Fitting an antibody to a helical face of antibiotic biosynthesis monooxygenase

This site mixes small nonpolar side chains with charged and polar ones on a mostly helical surface. A binder has to cover the greasy parts without stranding polar groups away from water. The target is an antibiotic biosynthesis monooxygenase from Gammaproteobacteria, and the binder is an antibody Fv.

Target sequence: MSRQFGYRLVENDDLNAVIAALAGHIKLTRQEQGCVLFEVTQDCGDKNRFNVYEVFSNQTAFEFHQARVRHSVWGTITKDVERHYQVSEQPEISL

Starting Fv: VH: QVQLQQSGPGLVKPSQTLSLTCAISGDSISSDFLYWNWIRQSPSRGLEWLGRILYFLKVFNDYALSVKSRITINPDTSKNQFSLQLNSVTPEDTAVYYCARDEGEYHPEFDIWGQGTLVTVSS VL: DIQMTQSPSSLSASVGDRVTITCRASQTIYDFLAWYQQKPGKAPKLLIYAASTLQSGVPSRFSGSGSGTDFTLTISSLQPEDFATYYCQQYYGPLTFGQGTKVEIK

In silico complex, binder last:
Amino acid sequence: MSRQFGYRLVENDDLNAVIAALAGHIKLTRQEQGCVLFEVTQDCGDKNRFNVYEVFSNQTAFEFHQARVRHSVWGTITKDVERHYQVSEQPEISL
Amino acid sequence: QVQLQQSGPGLVKPSQTLSLTCAISGDSISSDFLYWNWIRQSPSRGLEWLGRILYFLKVFNDYALSVKSRITINPDTSKNQFSLQLNSVTPEDTAVYYCARDEGEYHPEFDIWGQGTLVTVSS
Amino acid sequence: DIQMTQSPSSLSASVGDRVTITCRASQTIYDFLAWYQQKPGKAPKLLIYAASTLQSGVPSRFSGSGSGTDFTLTISSLQPEDFATYYCQQYYGPLTFGQGTKVEIK
């Protein structure tokens, strides 16, 4: 499994567009065959911070996700957003 | 039926700015999920994507790294058009320039193209 | 950048022939591949996307196959209007095109 934890810092000028695109981004990501878990939430204490937790079934699924997002509305509006992520590989979980 | 119609000068001197316009009919420049692109074609470089814009509450740009320092693509929502400006041109910028539409997401392929404009960069 | 290499650069064929054009990516692009047809003086026209999905209005004699790094465009029975140059294009990473394959009358 490919797992990523972290957050993104969104500038004020882009905040409304990111909020507007978030639900669609979550829906499309959860529809990807290799998406096990996908959560993106705006931080309750910092409106510019979006906390990310994502799990993909393998590295191939994660790379597919990155490729799809690159050409998505979400990827376009967030391409310059500061990212603070930790990516790891883990054994498949049978739950 | 969606159509893209290009206009602009076909001859530009070195170091000047190449400027082209693409007029859209049958769609809106401000559609949320449509991308408006510029692509060029030359014998030496083949087909080359230059950049695009997306209108989503405001305008977002995405430019090819090779031209990022020289390129600007702007919408004109009142005329339903978008433009290409490429600064500091050299003879290597001589090409047929196309505008094109894509639907992004899983479909970033270019399904609608303009007619093409040959731009020659020469003294 | 992901390099796209087409084979052959040109070919000669007769009406009715089966034509096969290949495209190879320098790294895996999964199925993020499109094929275009271009006639002289005209813009490219989309034929196939997602490696194998036929664009609406494109004749069924065109088909695409492959995934990963190796892709094929096939014209099952070449028609007079199919003499053109064909390009592949990847959209997995920053957009790049193959150099083209010219299909000429034998």

All structures here are predictions, and each outcome is computed from them rather than measured. Numbering runs sequentially along each chain, not by an antibody scheme. Binder residues are marked heavy or light, and the template is the best design so far.

Trial 1 makes heavy Y106->F in CDR-H3, and the modelled interface holds level. The ring stays against target R68 but leaves F64. The hydroxyl appears dispensable, though removing it gains nothing, so the template stays.

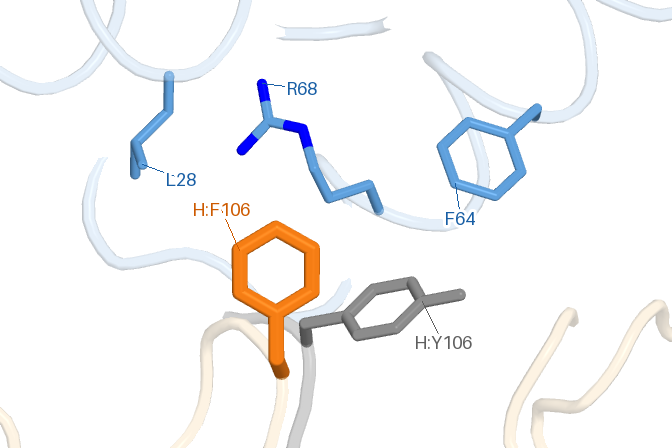
Heavy Y106->F beside target L28, F64 and R68, with the old side chain gray, the new one orange and target residues blue. Dashes in these pictures mark polar contacts in a single prediction; the description keeps to bonds found in a majority of the models.

With heavy F56->H in CDR-H2, trial 2 sees the modelled interface deteriorate. Phenylalanine covers target A17, A20, A21 and V73. Histidine hydrogen-bonds to the A17 backbone and reaches I77, but loses A20. A smaller, more polar ring probably suits this nonpolar patch less well, and it is dropped.

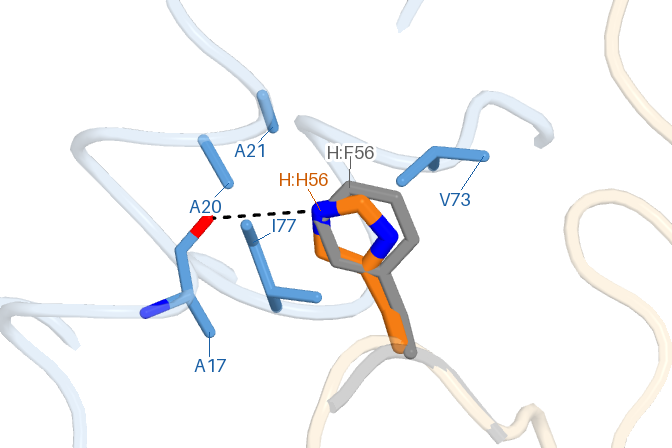
Heavy F56->H with target A17, A20, A21, V73 and I77.

Trial 3 combines heavy F56->Y, light Y30->K and light Y91->S, with no clear change in the modelled interface. The tyrosine keeps the nonpolar patch, adds target I77 and bonds to the A20 backbone. In CDR-L1, lysine only grazes target T60, E63 and F64, where tyrosine lay against T60 and hydrogen-bonded to E63. Light S91 retains the backbone bond to target H71. Gains and losses may cancel, and none of the three is kept.

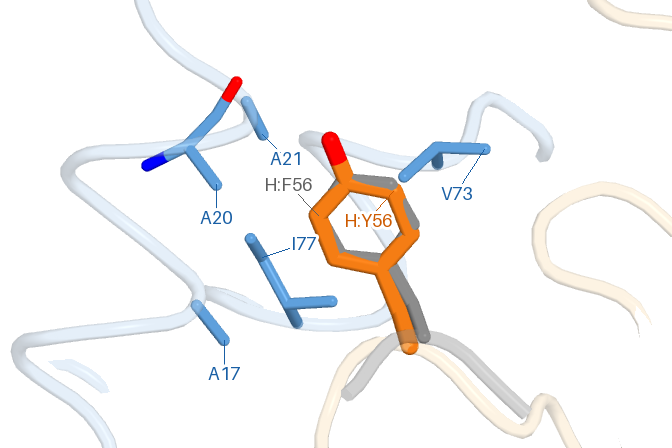
Heavy F56->Y with target A17, A20, A21, V73 and I77.

Trial 4 pairs light Y30->M with light Y91->S, and the modelled interface improves. Methionine gives up the hydrogen bond to target E63 but lies along T60, E63 and F64, plausibly because it is flexible and nonpolar. Light S91 in CDR-L3 again bonds to H71 through its backbone. Elsewhere, heavy R52 gains a bond to the H71 backbone and light F32 reaches R68, while heavy E105 loosens from S72 and V73. Neither substitution is isolated, and both enter the template.

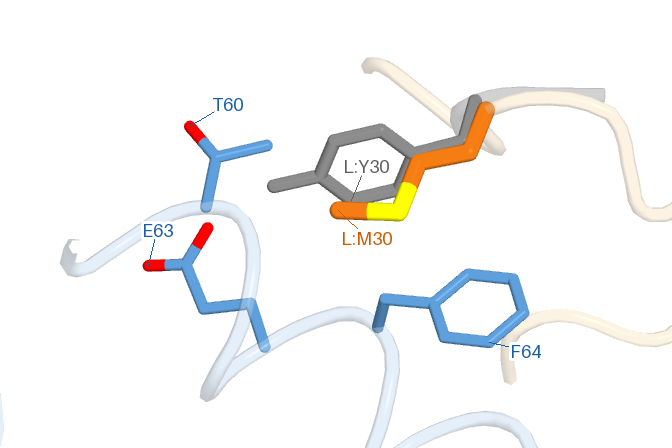
Light Y30->M with target T60, E63 and F64.

Light S91->E and light G93->M follow in trial 5, where the modelled interface deteriorates. Both original residues bond to target H71 through their backbones. Glutamate hardly reaches it, and methionine rests on R70 and H71 without that bond. Light Y92 also loses its backbone bond to R70. The larger side chains may displace CDR-L3, and the pair is discarded.

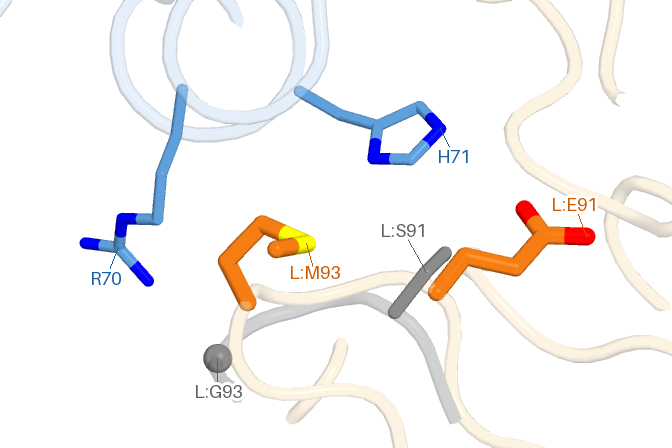
Light G93->M and S91->E near target R70 and H71, with the old binder laid onto the new pose.

In trial 6, light M30->V and light G93->P make the modelled interface deteriorate sharply. The shorter valine keeps only target F64, abandoning T60 and E63. Proline, which has no backbone NH, touches R70 but loses the bond to H71, and light L95 also leaves H71. Either substitution could be responsible, and neither is retained.

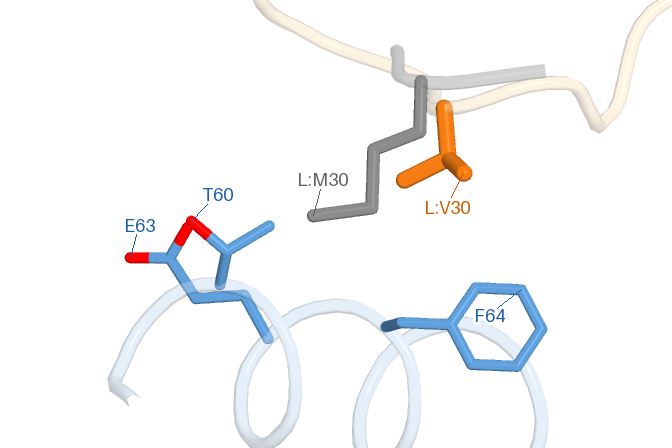
Light M30->V with target T60, E63 and F64.

Trial 7 tests heavy E105->D in CDR-H3 and leaves the modelled interface about the same. Glutamate only brushes target L28, R68 and S72 in this template, while the shorter aspartate settles against L28. The template keeps glutamate.

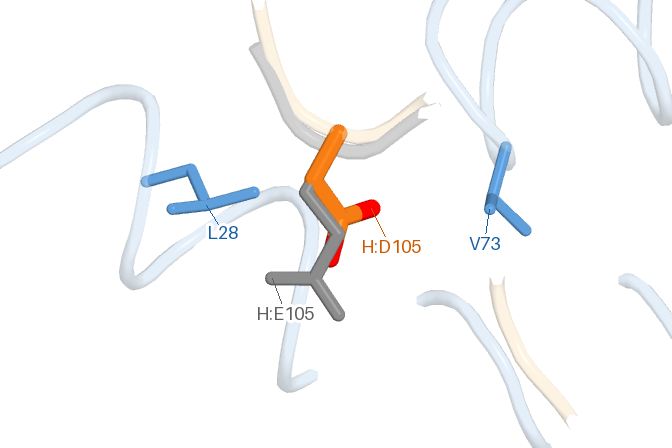
Heavy E105->D with target L28 and V73.

Heavy Y35->L in CDR-H1 is trial 8, and the modelled interface improves. Tyrosine touches target V73 and T76 and hydrogen-bonds to T76 and the S72 and V73 backbones. Leucine simply rests on T76. Heavy L54 and F56 now reach I77, although F56 leaves V73, and the backbone bonds from heavy N61 to K79 and light S91 to H71 disappear. The smaller side chain may let CDR-H2 seat better, but the contacts do not fully explain the gain. Leucine joins the template.

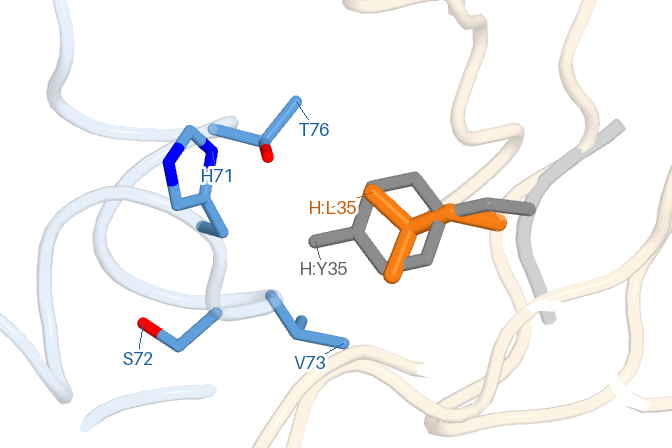
Heavy Y35->L with target H71, S72, V73 and T76.

Trial 9 brings together heavy F60->M, heavy P108->H and light F32->Y, and the modelled interface deteriorates severely. In the template, heavy F60 covers target A17, T76 and I77, heavy P108 meets H71, and light F32 spans F64, A67 and R68. The variant has no reliable predicted placement, so its contacts cannot identify a cause. It is set aside.

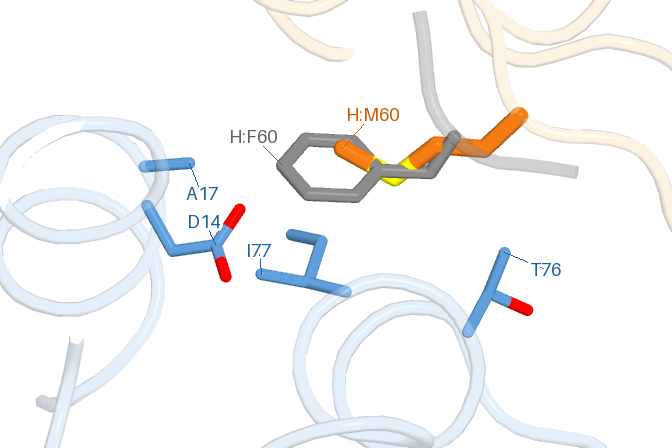
Heavy F60->M with target D14, A17, T76 and I77.

Heavy F56->Y, G104->V and Y106->Q leave the modelled interface essentially unchanged in trial 10. Tyrosine adds target V73 and a bond to the A20 backbone. Valine trades glycine's backbone bond with V73 for packing against S72 and V73. Glutamine loses the contact with R68 and finds no stable partner. The template stands.

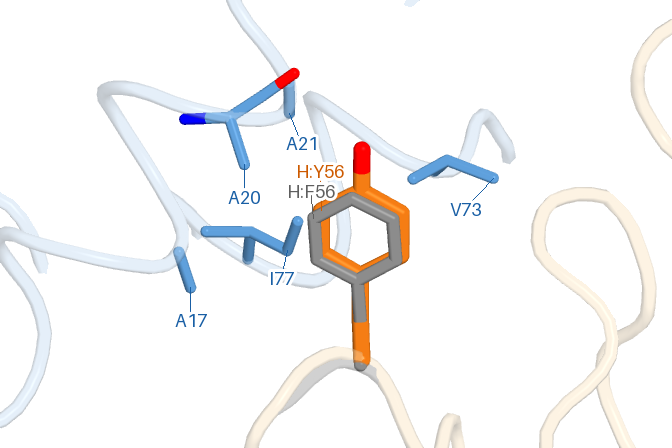
Heavy F56->Y with target A17, A20, A21, V73 and I77.

Trial 11 uses heavy F56->Y with heavy G104->A, and again the modelled interface holds steady. Tyrosine bonds to the target A20 and A21 backbones, while alanine touches S72 in place of the bond with V73. Tyrosine seems tolerated, perhaps because it preserves the six-membered ring, but neither substitution is adopted.

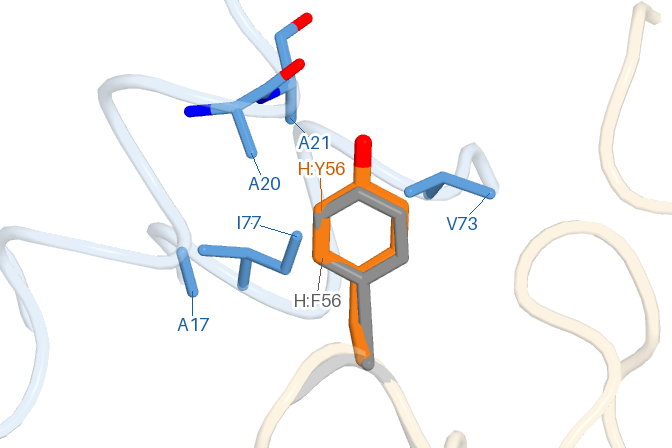
Heavy F56->Y against target A17, A20, A21, V73 and I77.

For trial 12, light F32->A accompanies light Y92->F, and the modelled interface deteriorates. Alanine loses the ring's hold on target F64, A67 and R68. Light F92 stays on A67 but lacks the backbone bond to R70. The missing ring at light 32 is the likelier cause, though it is not isolated, and both are rejected.

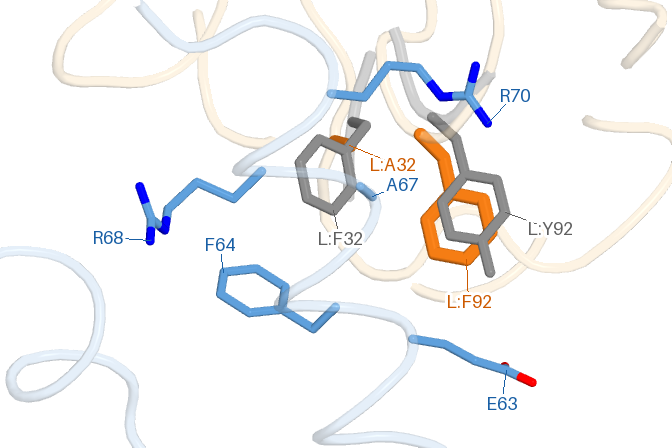
Light Y92->F and F32->A with target E63, F64, A67, R68 and R70.

Trial 13 makes heavy F60->V and light F32->L, and the modelled interface deteriorates greatly. Valine keeps target T76 and I77 but loses A17, and leucine keeps only F64. New hydrogen bonds to D13, K79 and H71 do not compensate. Nonpolar character without a ring's breadth seems insufficient at one or both positions, so the template keeps both rings.

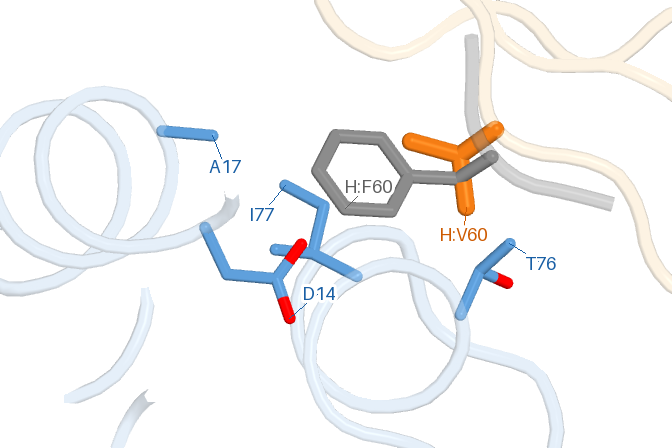
Heavy F60->V with target D14, A17, T76 and I77.

After heavy F33->G and G104->S in trial 14, the modelled interface is much as before. Glycine nearly gives up the contact that heavy F33 makes with target V73, and serine swaps the backbone bond with V73 for a bond to the H71 backbone. This ring may contribute little, but the pair is not carried forward.

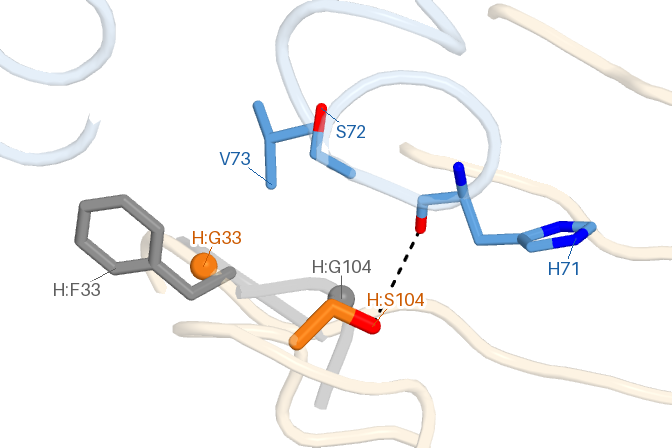
Heavy G104->S and F33->G with target H71, S72 and V73.

Trial 15 joins heavy D32->T, heavy E105->D and light Y92->F, and the modelled interface improves. Threonine grazes target V73, where heavy D32 has no lasting contact. Heavy D105 packs against L28 and V73 and bonds to the V73 backbone, replacing glutamate's faint contacts, and heavy F56 regains V73. Light F92 keeps A67 but loses the bond to R70. A closer fit around V73 may explain the gain, yet heavy E105->D alone is neutral in trial 7, so no single substitution earns the credit. All three enter the template.

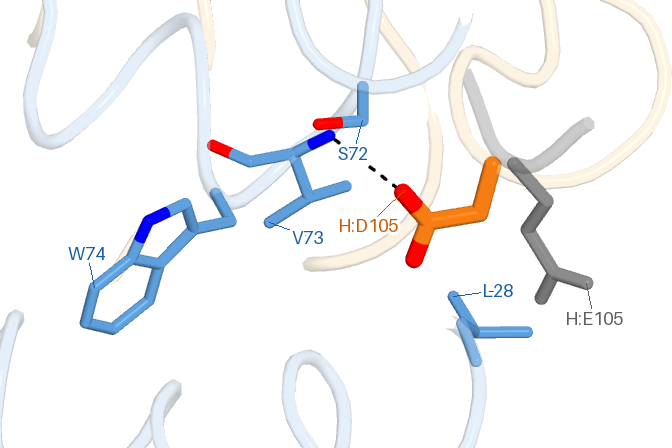
Heavy E105->D with target L28, S72, V73 and W74.

Light G93->D, in trial 16, makes no clear difference to the modelled interface. Aspartate forms a salt bridge with target R70, and light P94 takes over the backbone bond to H71. The bridge may only repay the cost of shedding water, and glycine stays.

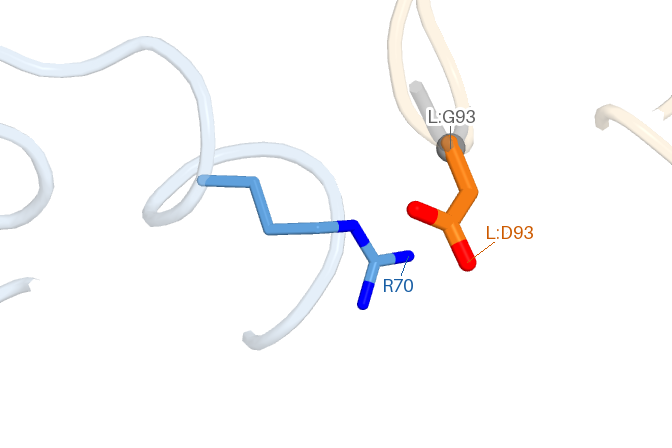
Light G93->D with target R70.

Trial 17 makes light L95->R in CDR-L3, and the modelled interface stays level. Arginine rests on target H71 as leucine does, probably through its aliphatic stem, while heavy R52 gains packing on H71 and a bond to T76. Leucine remains.

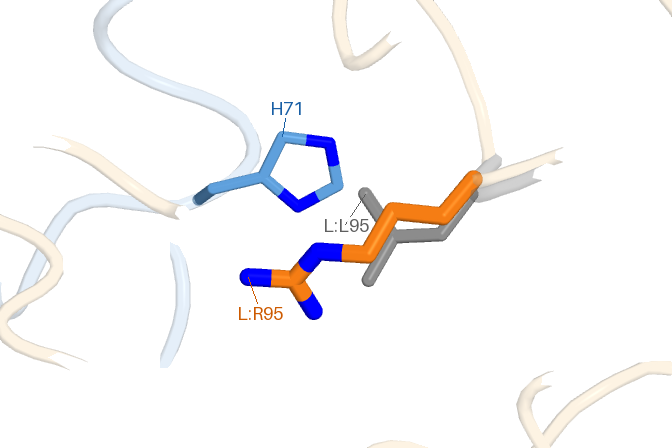
Light L95->R with target H71.

The best design is the template from trial 15, carrying heavy D32->T, Y35->L and E105->D with light Y30->M, Y91->S and Y92->F. Its modelled interface is confidently predicted and greatly improved over the start.

Final Fv: VH: QVQLQQSGPGLVKPSQTLSLTCAISGDSISSTFLLWNWIRQSPSRGLEWLGRILYFLKVFNDYALSVKSRITINPDTSKNQFSLQLNSVTPEDTAVYYCARDEGDYHPEFDIWGQGTLVTVSS VL: DIQMTQSPSSLSASVGDRVTITCRASQTIMDFLAWYQQKPGKAPKLLIYAASTLQSGVPSRFSGSGSGTDFTLTISSLQPEDFATYYCQQSFGPLTFGQGTKVEIK

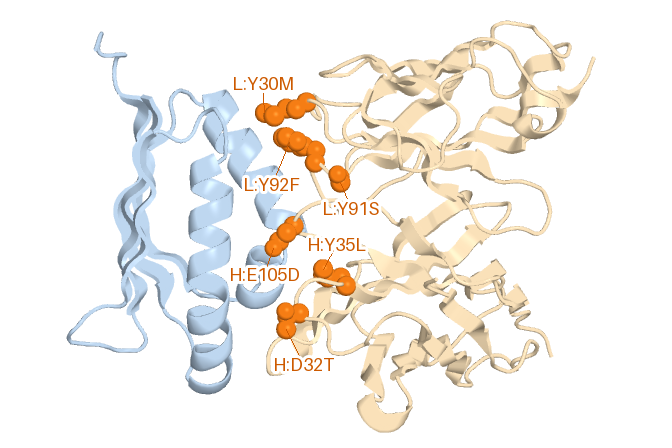
The whole final complex, with the target pale blue, the binder pale orange and side chains that differ from the start as orange spheres.

The predictions favor broad nonpolar cover of this target. Heavy 56 wants phenylalanine or tyrosine over target A17, A20, A21, V73 and I77, and heavy 35 does better with leucine than tyrosine beside T76. Phenylalanines at heavy 60, over A17, T76 and I77, and at light 32, over F64, A67 and R68, look worth keeping, although neither is tested alone. The best design also lays light M30 along T60, E63 and F64, fits the short heavy D105 against L28 and V73, and holds H71 with heavy R52 and the CDR-L3 backbone.

The predictions argue against histidine at heavy 56, shrinking the rings at heavy 60 and light 32, and CDR-L3 changes that cost its backbone bonds to H71 and R70 together. An added salt bridge or hydrogen bond is no assurance of stronger predicted binding, particularly when nonpolar cover is lost in exchange.